The surface that the binder covered on 5-formyltetrahydrofolate cyclo-ligase from Bacteroidota had two characters. On one side, a helix and nearby loops presented lysines and arginines. On the other, strands and loops offered nonpolar side chains, with a pair of acidic residues close by.

Target sequence: MDKKELRKYIRELKKKYTQEERRLLSLEVWKKLEQDKHFQQAKIILAYWSLEDELYTHDFIKRWSREKIFLLPCVKGGELELRYFDGEEKLCPGEGYAIPEPVGEVFTDFDRIDLILVPGMAFDEAGNRLGRGKGYYDKILQNCKAYKIGVCFAFQFVEEVPTEPHDIRMDAVMK

Starting binder, a 78-residue minibinder: GPSIEEKFMKKLDKLAEEFEEDEEDPDDLLTMLKSLKRFMKSTGMSGNKALAEKVEALEKKLEAAAEEEEEEEHHHHQ

Predicted complex (target, then binder):
Amino acid sequence: MDKKELRKYIRELKKKYTQEERRLLSLEVWKKLEQDKHFQQAKIILAYWSLEDELYTHDFIKRWSREKIFLLPCVKGGELELRYFDGEEKLCPGEGYAIPEPVGEVFTDFDRIDLILVPGMAFDEAGNRLGRGKGYYDKILQNCKAYKIGVCFAFQFVEEVPTEPHDIRMDAVMK
Amino acid sequence: GPSIEEKFMKKLDKLAEEFEEDEEDPDDLLTMLKSLKRFMKSTGMSGNKALAEKVEALEKKLEAAAEEEEEEEHHHHQ
Repeated sequence: MDKKELRKYIRELKKKYTQEERRLLSLEVWKKLEQDKHFQQAKIILAYWSLEDELYTHDFIKRWSREKIFLLPCVKGGELELRYFDGEEKLCPGEGYAIPEPVGEVFTDFDRIDLILVPGMAFDEAGNRLGRGKGYYDKILQNCKAYKIGVCFAFQFVEEVPTEPHDIRMDAVMK
Repeated sequence: GPSIEEKFMKKLDKLAEEFEEDEEDPDDLLTMLKSLKRFMKSTGMSGNKALAEKVEALEKKLEAAAEEEEEEEHHHHQ
């Protein structure tokens, strides 16, 4: 199964779940992440503000933002930026793929990021990741040395993700 | 700067443009639109009639396009 076929397959599986079911499944994944030593030790975390069909992050980020610093990606002037999450009320409709996007201070010191929570269409046991095909996270992952945890629903964990030579692997997958 | 309503309108126009130019998968655009609707609700903009009309019109187009792609794939696999 090639990348396009696998994305389509996963999109069809996503349609079988209600928003409520996705929210409940997401809670189970976050419970596991909360027991992970890399999350527990992390002070600065790059995450994402989940789309409707992604592993739900909003309540998780809000809950933990009192104890940890969260960064979110956005696009400004065609360029990828990382910005502080300063509360949901500070988010706005933006230029890029994320909905909504952060408007906090720009964060440029990638070496200070302790952990990246990475969304994707599919993951496998080797830590390979299939994205939506926009190259958005590939640039972030290439420029950041932080520990990388792919986060997904269990049905997004597949036997084998097709890869290309420059694809960045996750250090772990949480499902 | 632009109001929150103007920001939502601009984002809706960009999603519609991406659909008309066939730049994005209809399923991905539909997900983005549903996510925008959720954000409109959290900011109190769900009652805005101009936004609601644009959302409804775009959602119908995207749902039809996503359904058409599913039917084509079933024919190829059968």

Nothing was measured in a lab: structures and outcomes alike were computed predictions. The binder's second helix ran across the site, from the target's basic R11 and K15, past L51, E52 and D53, to the patch around P93 and I99. Its first and third helices added flanking contacts. Each step changed the working design, meaning the best one so far.

Carrying S35A and E69R, the modelled complex of the first step appeared far less stable than the starting one. Binder S35, in the second helix, had touched target L51 and I99 and hydrogen-bonded to the E52 backbone. Alanine, lacking the hydroxyl, kept only I99. Binder E69 had merely grazed target K8, and arginine found no lasting partner. The lost hydrogen bond was a plausible cause, though neither change was tested alone.

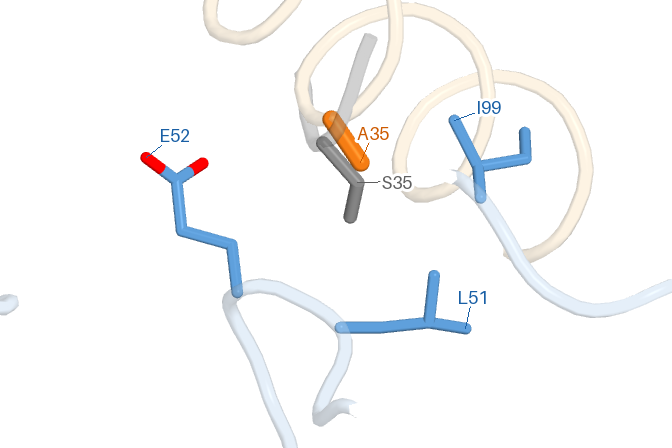
S35A beside target L51, E52 and I99, with the old side chain gray, the new one orange and target residues blue. Only one of the repeated predictions is pictured each time, with dashes for its possible hydrogen bonds; the text follows the consensus of the predictions, so the two can differ.

With L36W and E70V, predicted affinity fell sharply. Binder L36 had rested on target I99, whereas the bulkier tryptophan held no steady contact, and binder K11, M32 and S35 also lost I99. In the third helix, valine gave up the salt bridge from E70 to target K15. Either disturbed packing or the missing charge could have been responsible.

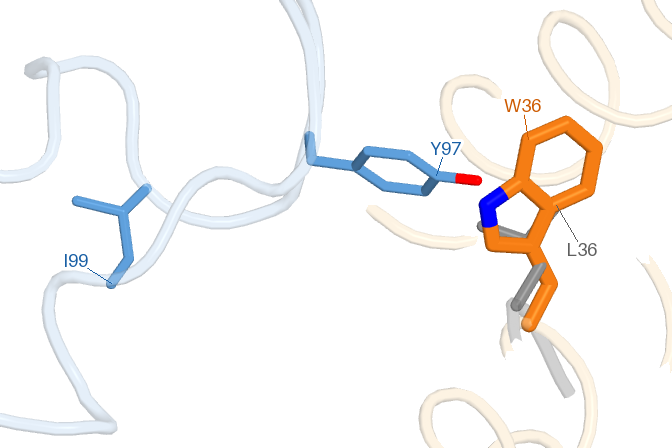
L36W with target Y97 and I99.

Following K7V and E69Y, the binder was predicted to hold the target far less tightly. Valine in the first helix still met target P93, and tyrosine now lay against target K8, so the local contacts explained little. Elsewhere the packing shifted: binder K11 and M32 left target I99 while F39 reached it, and M32 replaced T31 against target L51.

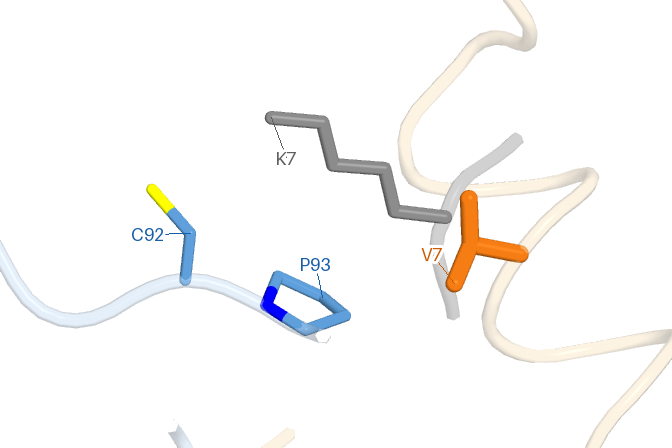
K7V with target C92 and P93.

In the calculations, K14R and T31V appeared to boost binding. Binder T31, in the second helix, had sat against target L51 and D53 and hydrogen-bonded to D53. Valine, similar in shape but nonpolar, kept both contacts without the bond, suggesting that the hydroxyl was dispensable. Binder K14 had brushed target E95, and arginine had no stable contact at this stage. Both changes entered the working design.

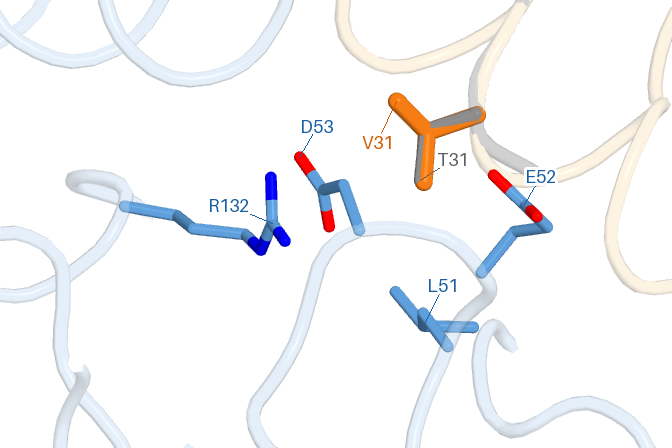
T31V with target L51, E52, D53 and R132.

As for K10G and E18N, both in the first helix, the binder ended up with worse predicted binding. Neither original residue had engaged the target steadily. Asparagine gained a hydrogen bond to target Y97, but binder M32 and S35 lost target I99. Glycine stayed out of contact and may have loosened the helix through its flexible backbone.

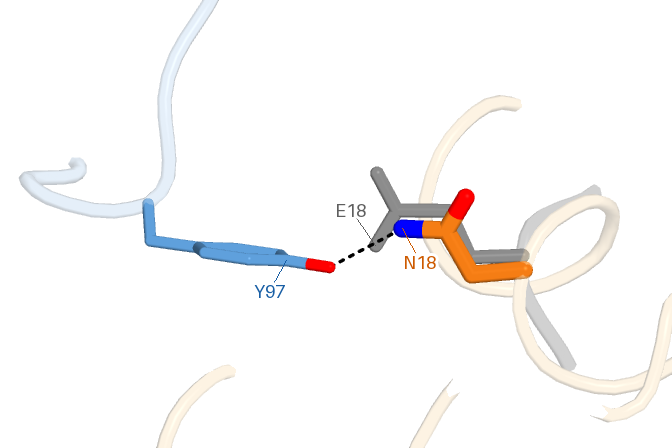
E18N with target Y97.

Adding D25S and F39M was expected to make binding much weaker. Binder D25, in the loop before the second helix, traded a salt bridge with target R11 for a hydrogen bond. Binder F39 had spanned target L91, C92, P93 and P100, and methionine no longer reached L91. A charge pair and a flat ring suited to proline surfaces disappeared together, so their costs could not be separated.

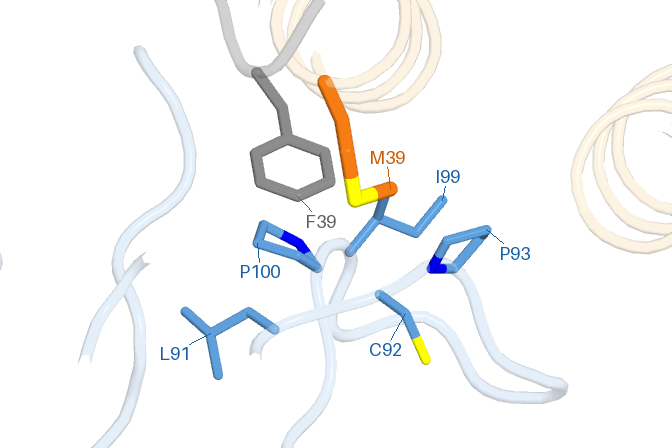
F39M with target L91, C92, P93, I99 and P100.

With R38I and F39W in the second helix, the computed complex looked much less stable than that of the working design. Isoleucine stayed against target E52 but lost the arginine's hydrogen bond to the S50 backbone. Tryptophan picked up target A98 and I99 while leaving L91, and binder F8 came off target P93. The larger ring may have displaced its neighbours.

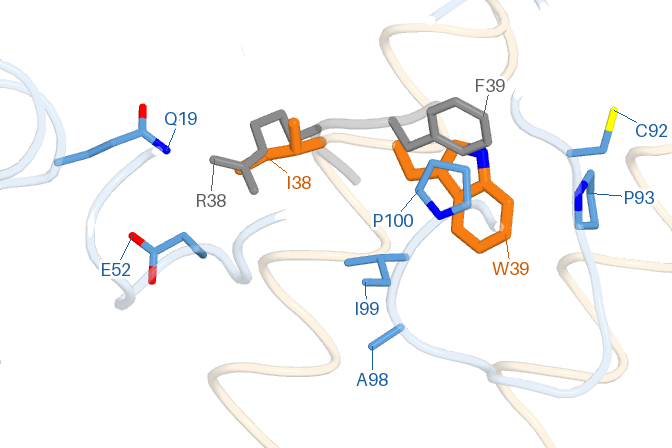
F39W and R38I with target residues including E52, P93, A98 and I99.

L36E and E70L sent predicted affinity steeply down. At binder position 36, contact with target I99 gave way to a hydrogen bond with the A98 backbone, probably poor compensation for placing a charge in nonpolar surroundings. Leucine at position 70, like valine earlier, removed the salt bridge to target K15 and only skimmed the surface.

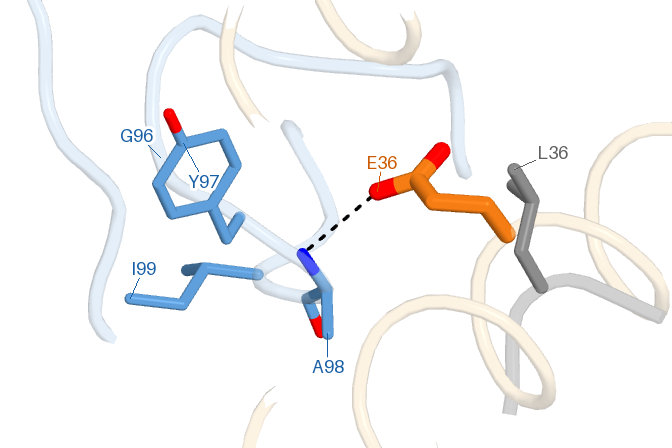
L36E with target G96, Y97, A98 and I99.

After L36Y and R38K, the binder was expected to bind far less tightly. Tyrosine preserved the leucine's contact with target I99, although binder S35 lost its own. Lysine remained near the like charge of target R23 while forfeiting the arginine's contacts with S50 and E52. It thus seemed to retain a repulsion without the compensating interactions.

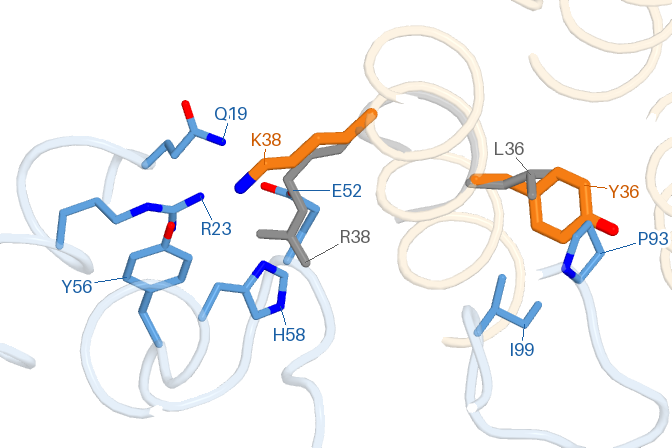
R38K and L36Y with target residues including R23, E52 and I99.

In the modelling, D27F and L36M appeared to compromise binding. Binder D27, early in the second helix, had formed salt bridges with target K8 and K15, despite the nearby acidic E12. Phenylalanine lay against target R11 and K15 but offered no charge to this basic patch, a likely drawback. Methionine maintained contact with target I99, while binder S35 again lost it.

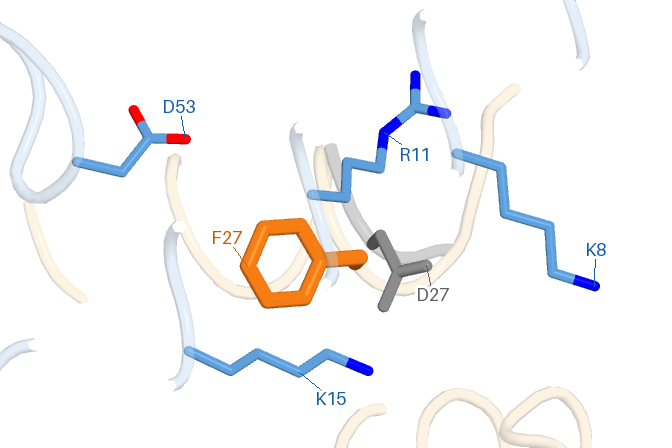
D27F with target K8, R11, K15 and D53.

As for K11G and M32Y, the binder came out with better predicted binding. Binder M32, in the second helix, had touched target Y97 and I99, whereas tyrosine reached L51, Y97 and K134. Glycine surrendered the lysine's hydrogen bond to the target's G96 backbone but perhaps allowed a closer approach: binder F8 and L36 now met target A98, and binder L15 met Y97. Several contacts with target I99 vanished, so losing them was not always harmful. Both changes joined the working design.

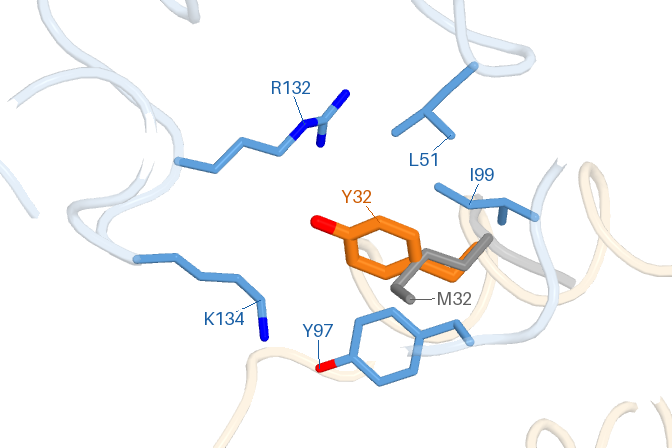
M32Y with target L51, Y97, I99, R132 and K134.

Adding K34N and R38Q left predicted binding about the same. Asparagine touched target E52 as lysine had. Glutamine lost the arginine's salt bridge to E52 but also removed a positive charge near target R23, and these effects may have cancelled. The pair was not carried forward.

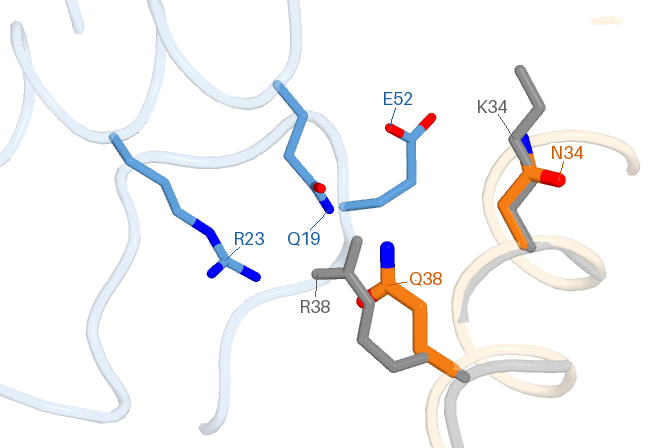
R38Q and K34N with target Q19, R23 and E52.

Carrying V31F and E69L, the modelled complex appeared less stable. Phenylalanine abandoned the valine's contact with target L51 and lay among the target's charged K14, E52 and D53, probably a poor setting for a large nonpolar ring. Leucine lost only the glutamate's faint contact with target K8.

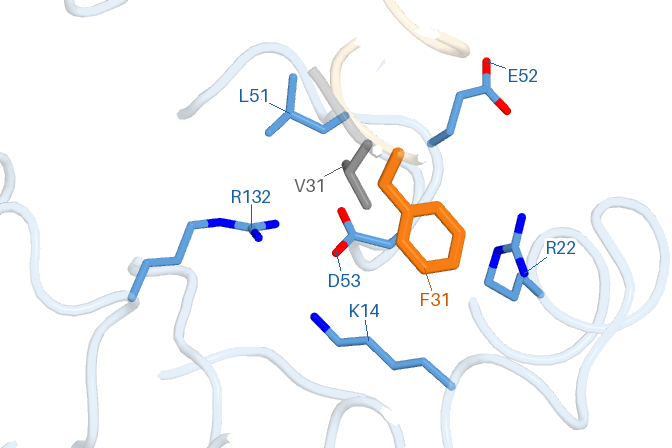
V31F with target residues including K14, L51, E52 and D53.

With S35T and R38Q, predicted affinity rose. Threonine kept the serine's hydrogen bond to the target's E52 backbone and, with its extra methyl group, regained L51 and I99. Glutamine again shed both the salt bridge to target E52 and the repulsion from R23. Since R38Q had belonged to a neutral pair, threonine was the likelier contributor, although it was never isolated. The working design took both changes.

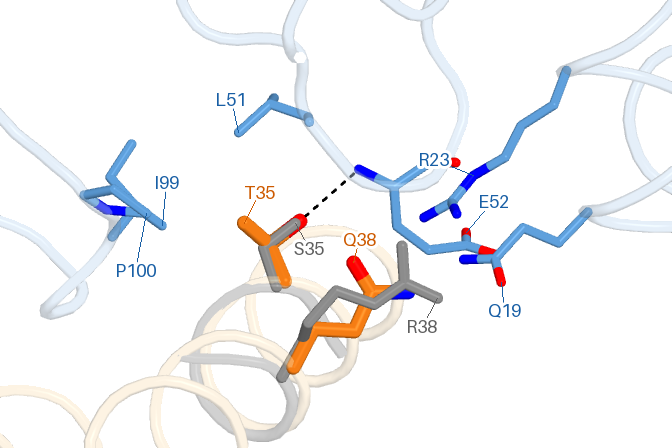
S35T and R38Q with target Q19, R23, L51, E52, I99 and P100.

Following G11S and T35L, the binder was predicted to bind much less tightly. Leucine touched target L51, I99 and also P100, but lost the threonine's hydrogen bond to the E52 backbone, echoing the alanine variant. Where glycine had scarcely made contact, serine met target A98 and bonded to the G94 backbone. Binder R14 and F39 meanwhile lost target Y97 and I99, respectively. Crowding or the missing hydroxyl at position 35 could have explained the decline.

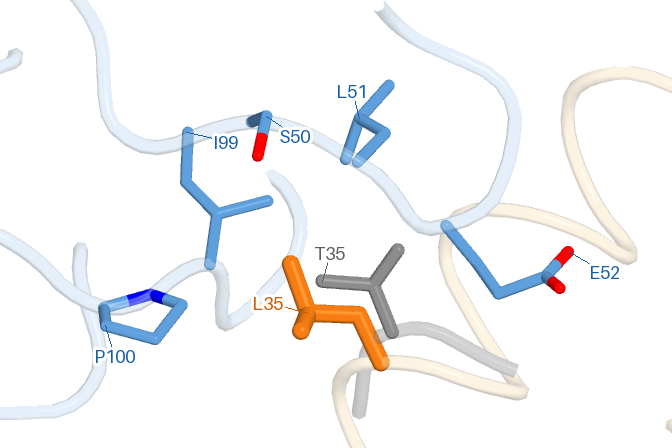
T35L with target S50, L51, E52, I99 and P100.

The best design overall therefore carried K11G, K14R, T31V, M32Y, S35T and R38Q. Its predicted binding was far better than that of the start, and its interface was modelled with confidence.

Final sequence: GPSIEEKFMKGLDRLAEEFEEDEEDPDDLLVYLKTLKQFMKSTGMSGNKALAEKVEALEKKLEAAAEEEEEEEHHHHQ

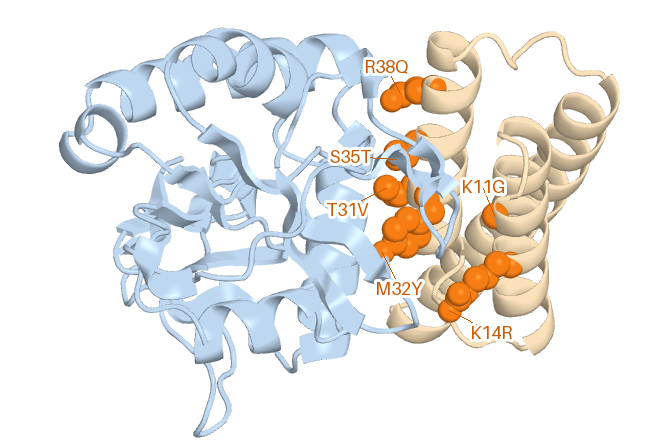
The whole final complex, with the target pale blue, the binder pale orange and side chains that differ from the start as orange spheres.

Because changes always came in pairs, the lessons for single positions remained inferences. The predictions favored acidic binder residues opposite the target's basic side: E24 with K134, D25 with R11, D28 with R11 and R132, D27 and E70 with K15, and E69 and E73 with K8. Every step that replaced one of these acids fared worse. In the binder's first helix, the favored arrangement placed I4, K7 and F8 on target P93, and R14, L15 and E18 on target Y97, with glycine at position 11.

Along the binder's second helix, the predictions favored closely fitted side chains: a compact nonpolar valine at 31, an aromatic tyrosine at 32, a small hydroxyl-bearing threonine at 35, leucine at 36, and phenylalanine at 39 against the target's prolines. Position 38 accepted arginine or glutamine. Designs were predicted to suffer when they put a bulky ring at 31, removed the hydroxyl at 35, introduced a ring or charge at 36, or exchanged the phenylalanine at 39 for something larger or more flexible.